The target was small ubiquitin-related modifier (SUMO) from Dendrobium: MSGTNAGEEKKQDQGGTHINLKVKGQDGNELFFRIKRNTQLKKLINAYCERQSIGSDSIAFLFDGRRIGGEQTPHELEMEDGDEIDAMLHQIGG

The starting antibody Fv, numbered sequentially along each chain, was: VH: QVQLLESGAVLARPGTSVKISCKASGFNITESIFHWVKQRPGQGLEWIGGNNPKYEVEMYDPKFQGRVTITADTSTSTVFMELSSLRSEDTAVYYCARELSKNLDYWGQGTLVTVSS VL: DIQMTQSPSSLSASVGDRVTITCKASQDASKLLSWYQQKPEKAPKSLIYYASRLSDGVPSRFSGSGSGTDYTLTISSLQPEDFATYYCLQLKLSSWTFGGGTKVEIK

This is the structural model for those sequences.
Amino acid sequence: MSGTNAGEEKKQDQGGTHINLKVKGQDGNELFFRIKRNTQLKKLINAYCERQSIGSDSIAFLFDGRRIGGEQTPHELEMEDGDEIDAMLHQIGG
Amino acid sequence: QVQLLESGAVLARPGTSVKISCKASGFNITESIFHWVKQRPGQGLEWIGGNNPKYEVEMYDPKFQGRVTITADTSTSTVFMELSSLRSEDTAVYYCARELSKNLDYWGQGTLVTVSS
Amino acid sequence: DIQMTQSPSSLSASVGDRVTITCKASQDASKLLSWYQQKPEKAPKSLIYYASRLSDGVPSRFSGSGSGTDYTLTISSLQPEDFATYYCLQLKLSSWTFGGGTKVEIK
């Protein structure tokens, strides 16, 4: 009974190169983004800001309560599929 | 001349998957955003999601997340939509559309997907 | 989710009439609103974007106006080819929402 399935042991290719992230916007609505795990998050930020017609410097993206930097990747932040990001205006004043 | 040509009609059984295509010509697809729009028979239009090839991101309405994947192949200038776990309410015409400057300025001819037992 | 209330849902008009169709958004759409024409069994066609900008190739009898939550499509003199269903689309919020449509019929 050595290993229930010898073919199953190397399915690390199923982790995929992509991750689904839920972005909670300032409009109270949610949008799902799917991006590569090794993509800098500035690509998601830029895509969101263009979609919302807002400047990227007027909005903060938070993961686990911490601000995301544009140079970081989902891989570096150890994000998992289905993780949530908050898009917040004017957070710094408080 | 900008053109979006969708793949042909599909007859599918419940619980299966369908993948439909939208071939773009007359422009560089990395300069546009692509969307899929659903229209059930006799009903209005409903946004499903999109693909931004410039930033390599996909966007989805929560109602469709998990069952839909919208991909782009820039080498063939083709955008795809794959819809899984088909059910009767998925019977609809599916349009691809190009977004440029917040305008869905060009649309495919539509792909009828019919889900029947 | 933003709600788009499009009115009327249908109307009857004659060639030459002035036709006005409205969309009301539940939240400010900031002029990120577009209008589409759809004829039976055909794809939608872009008419107006950014609330008031005419899409390429669209006749000048079509015009759009509005801001905030209230938007209007006007056809100044209805032509035989204008009998169709018209939809607005708000593009401001995360999930895009079409209005319910307005069917413009002859008579």

All structures and binding outcomes here were computed, and none was checked by experiment.

## Round 1: CDR-H2 and CDR-L3

Heavy-chain Glu58→Thr with light-chain Lys92→Gly/Ser95→Pro was a predicted setback. Glu58 had held target Arg34 through a backbone hydrogen bond, packing and a salt bridge. Threonine, short and uncharged, kept only the backbone bond.

The pose also shifted: heavy-chain Trp47 left target Leu31 and Arg51, while heavy-chain Glu99 gained a salt bridge to Arg51. Losing the charge pair at Arg34 was a plausible cost, though not an isolated one. The starting design remained the baseline.

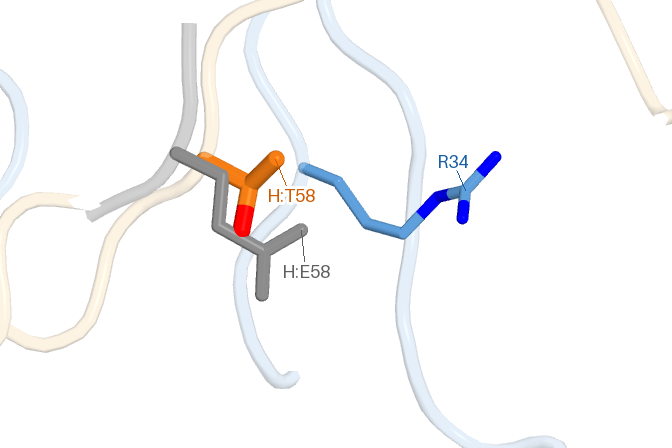
Heavy-chain Glu58→Thr beside target Arg34, with the old side chain gray, the new one orange and the target blue. The close-ups each come from a single predicted structure, whose polar contacts are dashed; the text counts only contacts that most of the models share.

## Round 2: Heavy-chain 55, light-chain 93 and 94

The variant with heavy-chain Tyr55→Glu and light-chain Leu93→Ser/Ala at positions 93 and 94 (Leu93→Ser/Ser94→Ala) was predicted to perform better than the baseline. Glu55 kept the tyrosine's packing on target Lys43, Asn46 and Ala47, but lost its contact with target Glu50. Ala94 still lay against target Leu31, and its backbone now hydrogen-bonded to target Asn29 and Gln52 as well as Arg51.

Smaller side chains may have let CDR-L3 settle closer, offsetting a lost salt bridge between heavy-chain Glu56 and target Lys43. All three substitutions entered the baseline.

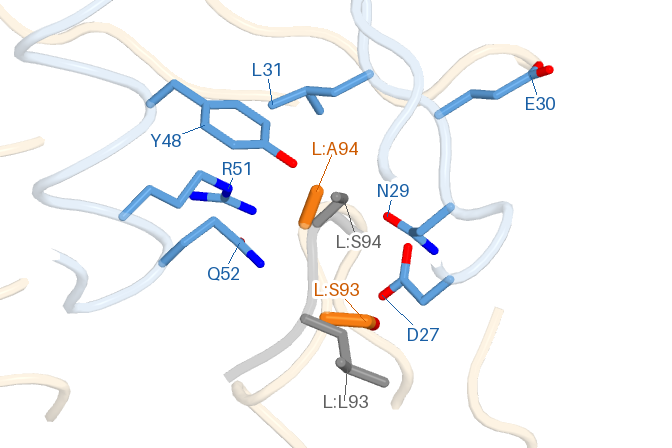
Light-chain Leu93→Ser/Ser94→Ala near target Asn29, Leu31, Arg51 and Gln52.

## Round 3: Heavy-chain 58, light-chain 96

With heavy-chain Glu58→Thr and light-chain Trp96→Tyr, binding was expected to fall sharply. No reliable pose emerged, so only the old contacts could be read: Glu58 had paired with target Arg34, and Trp96 had packed on target Arg51. A broad indole ring suits an arginine side chain, and disturbing both arginine sites may have been too much.

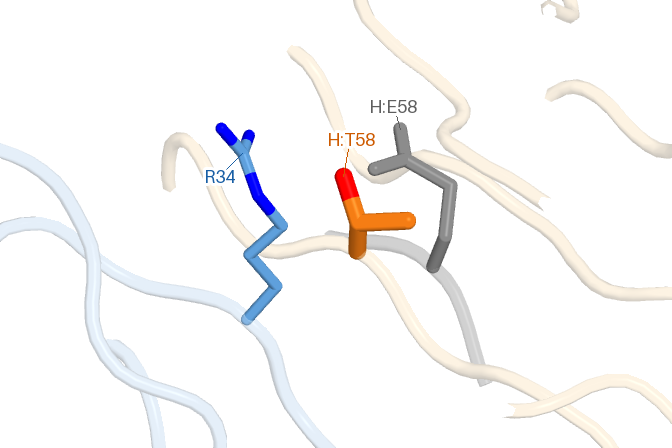
Heavy-chain Glu58→Thr with target Arg34.

## Round 4: Heavy-chain 55, light-chain 96

Heavy-chain Glu55→Asp with light-chain Trp96→Glu greatly lowered predicted affinity. Again the complex could not be modelled with confidence. Aspartate has less reach than the glutamate that had lain along the target helix. Glu96 offered target Arg51 an opposite charge but removed the ring it had rested on, and either change could have been responsible.

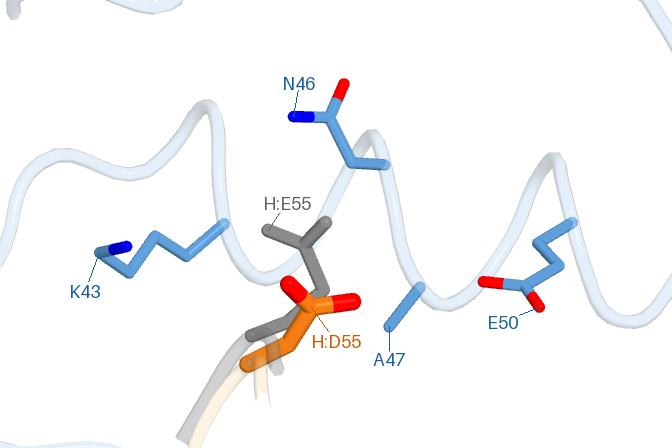
Heavy-chain Glu55→Asp, laid onto the earlier design's pose, near target Lys43, Asn46, Ala47 and Glu50.

## Round 5: Light-chain 93 to 95

Light-chain Ser93→Leu/Ala94→Gln/Ser95→Gly amounted to a computed setback. Gln94 packed on target Asn29 and kept the backbone bond to target Arg51, but lost alanine's bonds to Asn29 and Gln52 and its packing on Leu31. Gly95 gave up another backbone bond to Asn29, and Leu93 only grazed the target. Added bulk seemed to have unseated the loop.

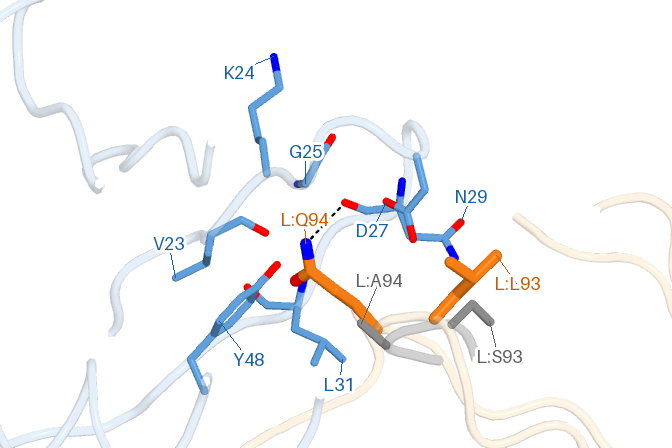
Light-chain Ser93→Leu/Ala94→Gln near target Asp27, Asn29 and Leu31.

## Round 6: Heavy-chain 34, light-chain 92

The variant with heavy-chain Phe34→Ile and light-chain Lys92→Gly outperformed the baseline in the predictions. Position 34 made no lasting target contact before or after, and position 92 merely brushed target Gln52 in both forms. The one new feature, heavy-chain Glu55 approaching the like-charged target Glu50, looked unhelpful, so the contacts did not explain the gain. Both substitutions were carried forward.

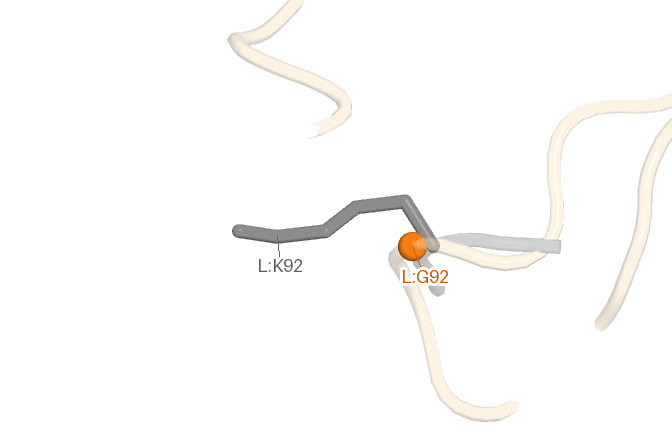
Light-chain Lys92→Gly, with no target residue near enough to be drawn.

## Round 7: Heavy-chain 54 and 58, light-chain 96

Heavy-chain Lys54→Arg/Glu58→Thr with light-chain Trp96→Tyr was expected to weaken binding greatly. Arg54, like lysine, hardly met target Lys43. Tyr96 still packed on target Arg51, with a smaller ring, while Thr58 kept the backbone bond to target Arg34 and lost the salt bridge. Thr58 had now appeared in three losing variants, which implicated that salt bridge without isolating it.

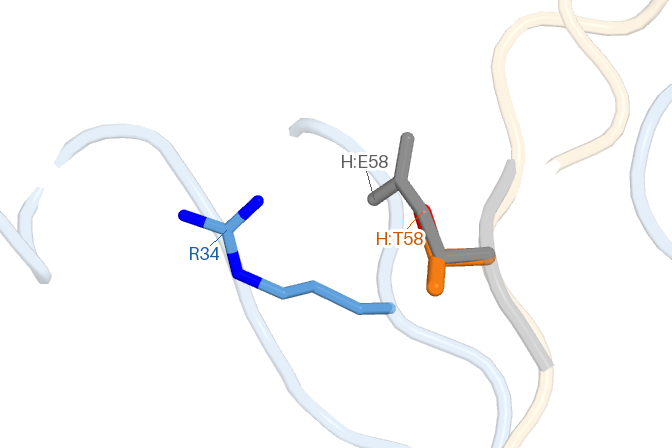
Heavy-chain Glu58→Thr next to target Arg34.

## Round 8: Heavy-chain 55, light-chain 93

Modelled affinity dropped steeply with heavy-chain Glu55→Val and light-chain Ser93→Leu. Valine removed the like-charge approach to target Glu50, but reached only Lys43, abandoning Asn46 and Ala47. Leu93 packed on target Asn29 as serine had. Since tyrosine and glutamate had both spanned this stretch of helix, reach at position 55 appeared to matter more than avoiding the repulsion, although Leu93 may have shared the blame.

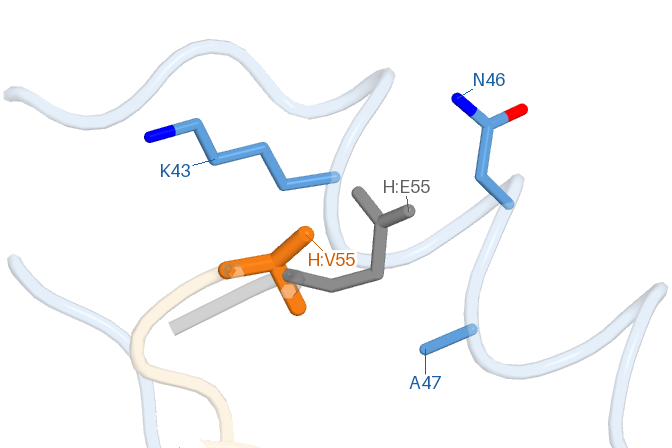
Heavy-chain Glu55→Val beside target Lys43, Asn46 and Ala47.

## Round 9: Light-chain 93 and 95

Light-chain Ser93→Gly/Ser95→Gln came out as a neutral change in the predictions. Gly93 lost the packing on target Asn29, whereas the longer Gln95 packed on target Glu30 and hydrogen-bonded to its backbone. Heavy-chain Met59 also slipped off target Arg51. Gains and losses may have cancelled, and the baseline stayed.

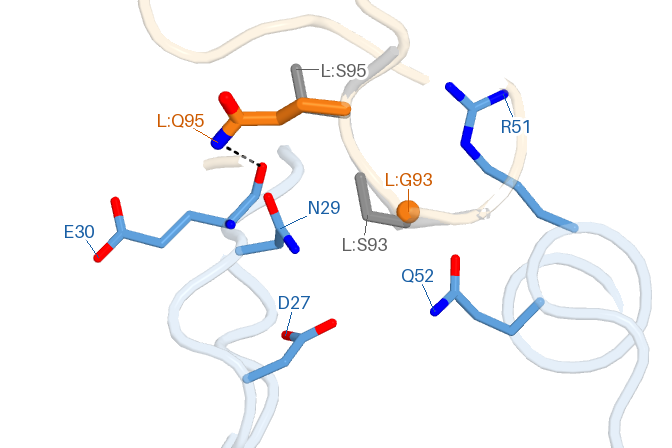
Light-chain Ser93→Gly/Ser95→Gln near target Asn29, Glu30, Arg51 and Gln52.

## Round 10: Heavy-chain 102, light-chain 27

The variant with heavy-chain Lys102→Met and light-chain Gln27→Ser was predicted to perform far worse than the baseline. Lys102 had hydrogen-bonded to the backbone of target Arg51, near the helix end, where exposed carbonyls welcome a positive donor. Methionine has similar length but no such group. Position 27 lost only a glancing contact with target Asp27, making the lysine the likelier cause.

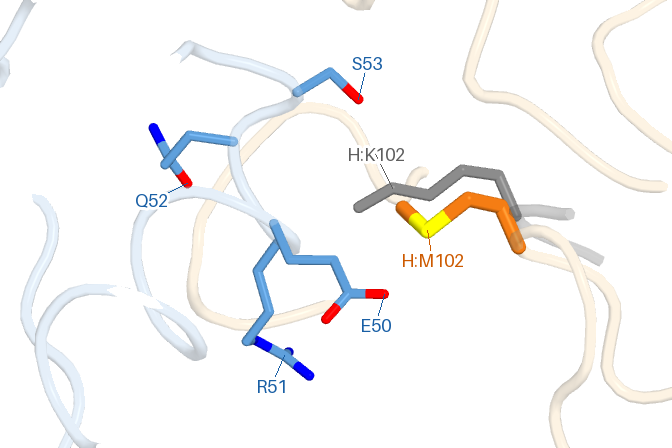
Heavy-chain Lys102→Met near target Glu50, Arg51, Gln52 and Ser53.

## Round 11: Heavy-chain 53, light-chain 32 and 55

With heavy-chain Pro53→Gly and light-chain Leu32→Tyr/Ser55→Gln, binding was expected to stay level. Tyr32 reached target Ser53, adding packing and a hydrogen bond where leucine had made neither, while the other two positions stayed clear of the target. Light-chain Ser93 lost its packing on target Asn29. The new peripheral bond perhaps earned little because water could satisfy the same groups.

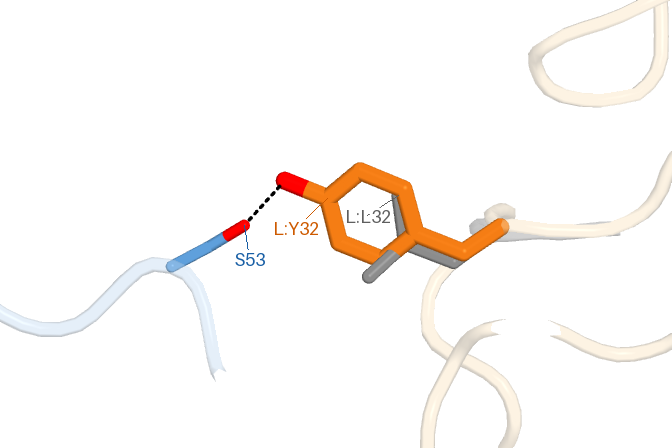
Light-chain Leu32→Tyr beside target Ser53.

## Round 12: Heavy-chain 52 and 57

Heavy-chain Asn52→Gly/Val57→Ile lowered predicted affinity. Ile57 kept valine's packing on target Phe33 and Ile35 and extended to Leu44, while Gly52 lost faint contacts with target Ala47 and Glu50. The contacts did not explain the decline, although the larger side chain could have crowded the site or the glycine loosened CDR-H2.

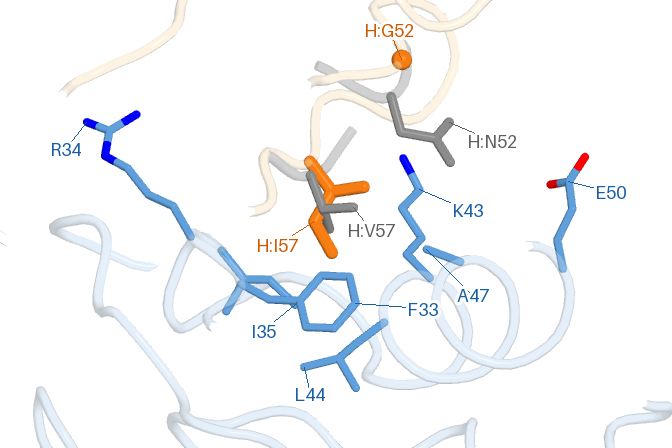
Heavy-chain Asn52→Gly/Val57→Ile near target Phe33, Ile35, Leu44, Ala47 and Glu50.

## Round 13: Heavy-chain 57 and 58

Heavy-chain Val57→Trp/Glu58→Trp was a setback as modelled. Trp57 lay on target Ala47 instead of the hydrophobic Phe33 and Ile35. Trp58 packed on target His18 and Arg34 and kept the backbone bond, but could form no salt bridge.

Heavy-chain Glu55 lost its packing along the helix, suggesting that the rings had displaced the loop. New salt bridges from heavy-chain Glu55 and Glu56 to target Lys43 and Lys36 did not make up the difference.

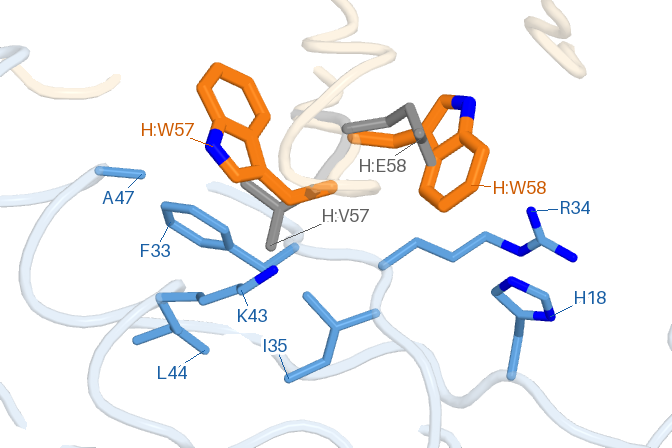
Heavy-chain Val57→Trp/Glu58→Trp near target His18, Phe33, Arg34, Ile35 and Ala47.

## Round 14: Heavy-chain 57, light-chain 93

The variant with heavy-chain Val57→Ile and light-chain Ser93→Arg fell below the baseline in the predictions. Ile57 again added target Leu44 to its contacts. Arg93 traded packing on target Asn29 for a salt bridge to target Asp27, and neighboring light-chain Ala94 lost its backbone bond to target Arg51. This second decline with Ile57 hinted that valine already filled the site, though the disturbed CDR-L3 could also have counted.

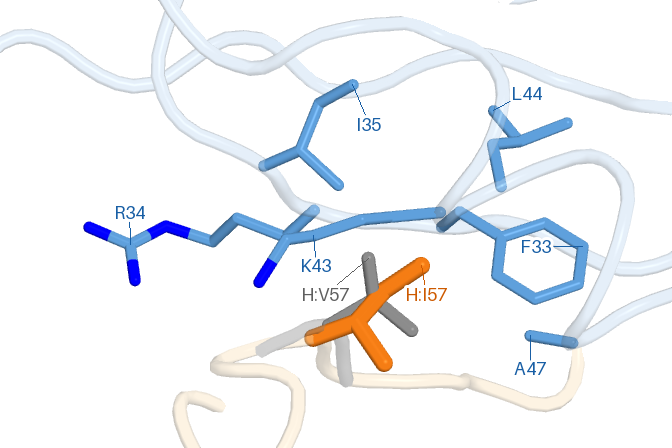
Heavy-chain Val57→Ile among target Phe33, Ile35 and Leu44.

## Round 15: Heavy-chain 59, light-chain 32

Heavy-chain Met59→Ile with light-chain Leu32→Phe left expected binding about unchanged. Isoleucine preserved methionine's packing on target Leu31, Phe33 and Arg51, suggesting that either hydrophobic shape could serve. Phe32 added packing on target Ser53 with no evident benefit.

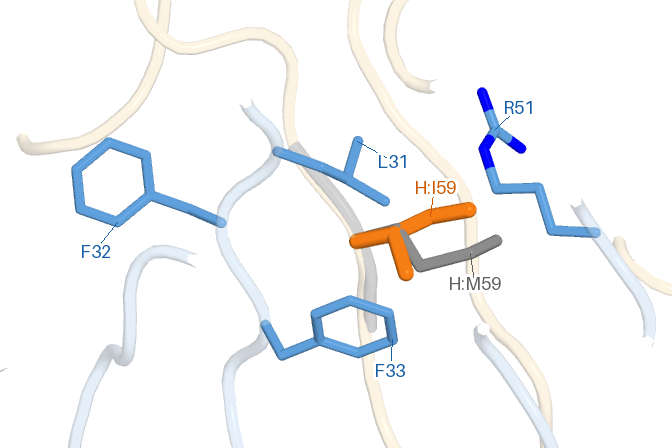
Heavy-chain Met59→Ile near target Leu31, Phe33 and Arg51.

## Round 16: Heavy-chain 53, light-chain 32 and 95

Heavy-chain Pro53→Gly with light-chain Leu32→Tyr/Ser95→Pro neither raised nor lowered predicted affinity appreciably. Gly53 stayed off the target, Tyr32 packed on target Ser53, and Pro95 took up target Leu31 as heavy-chain Met59 released it. Heavy-chain Glu99 gained a salt bridge to target Arg51 but neared the like-charged Glu50, and heavy-chain Trp47 left Arg51. These exchanges apparently balanced.

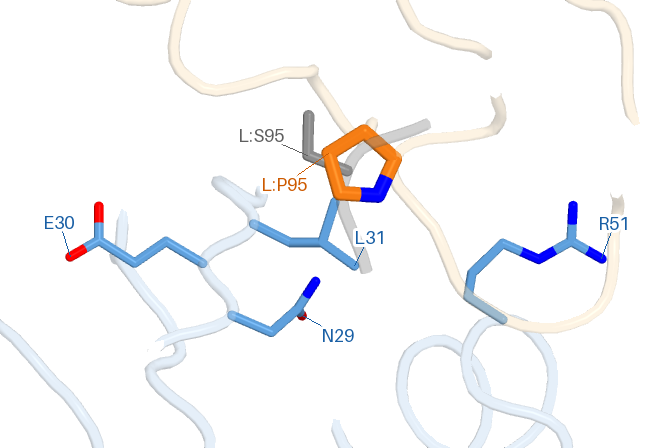
Light-chain Ser95→Pro near target Asn29, Glu30, Leu31 and Arg51.

## The resulting design and what the predictions favored

The best design came from round 6 and carried heavy-chain Phe34→Ile/Tyr55→Glu and light-chain Lys92→Gly/Leu93→Ser/Ser94→Ala. It was predicted to bind better than the start, with a confidently modelled interface.

Its sequence was: VH: QVQLLESGAVLARPGTSVKISCKASGFNITESIIHWVKQRPGQGLEWIGGNNPKEEVEMYDPKFQGRVTITADTSTSTVFMELSSLRSEDTAVYYCARELSKNLDYWGQGTLVTVSS VL: DIQMTQSPSSLSASVGDRVTITCKASQDASKLLSWYQQKPEKAPKSLIYYASRLSDGVPSRFSGSGSGTDYTLTISSLQPEDFATYYCLQLGSASWTFGGGTKVEIK

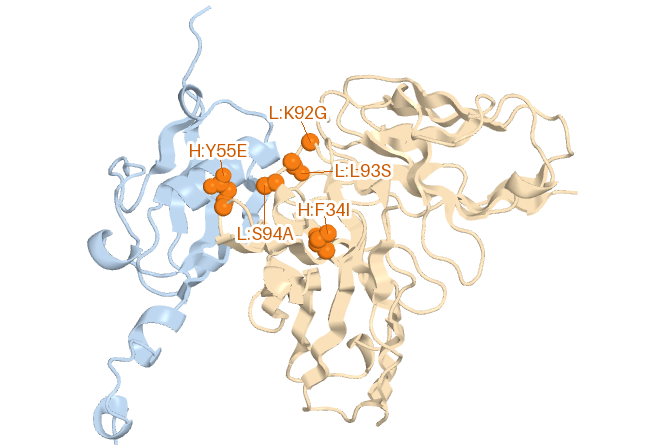
The whole final complex, with the target pale blue, the binder pale orange and side chains that differ from the start as orange spheres.

Every round combined substitutions, so preferences at single positions remained inferences. The predictions favored a binder that paired with the target's exposed strand, through backbone bonds from heavy-chain Glu58 to Arg34 and heavy-chain Tyr60 to Phe32, with an acidic side chain at 58 answering Arg34. The target's hydrophobic Leu31, Phe33 and Ile35 suited valine at heavy-chain 57 and methionine or isoleucine at 59.

Along the target helix, they favored a long side chain at heavy-chain 55. Around target Arg51, they favored tryptophan at light-chain 96, supported by heavy-chain Trp47, and a lysine donor at heavy-chain 102. Small residues at light-chain 92 to 94 went with close backbone bonding to target Arg51 and Gln52.

The predictions disfavored variants that removed the charge at heavy-chain 58 or 102, shortened heavy-chain Glu55, replaced light-chain Trp96, or enlarged heavy-chain 57 or light-chain 93 and 94. Extra contacts at the rim, from light-chain 32 or 95, brought no net predicted gain.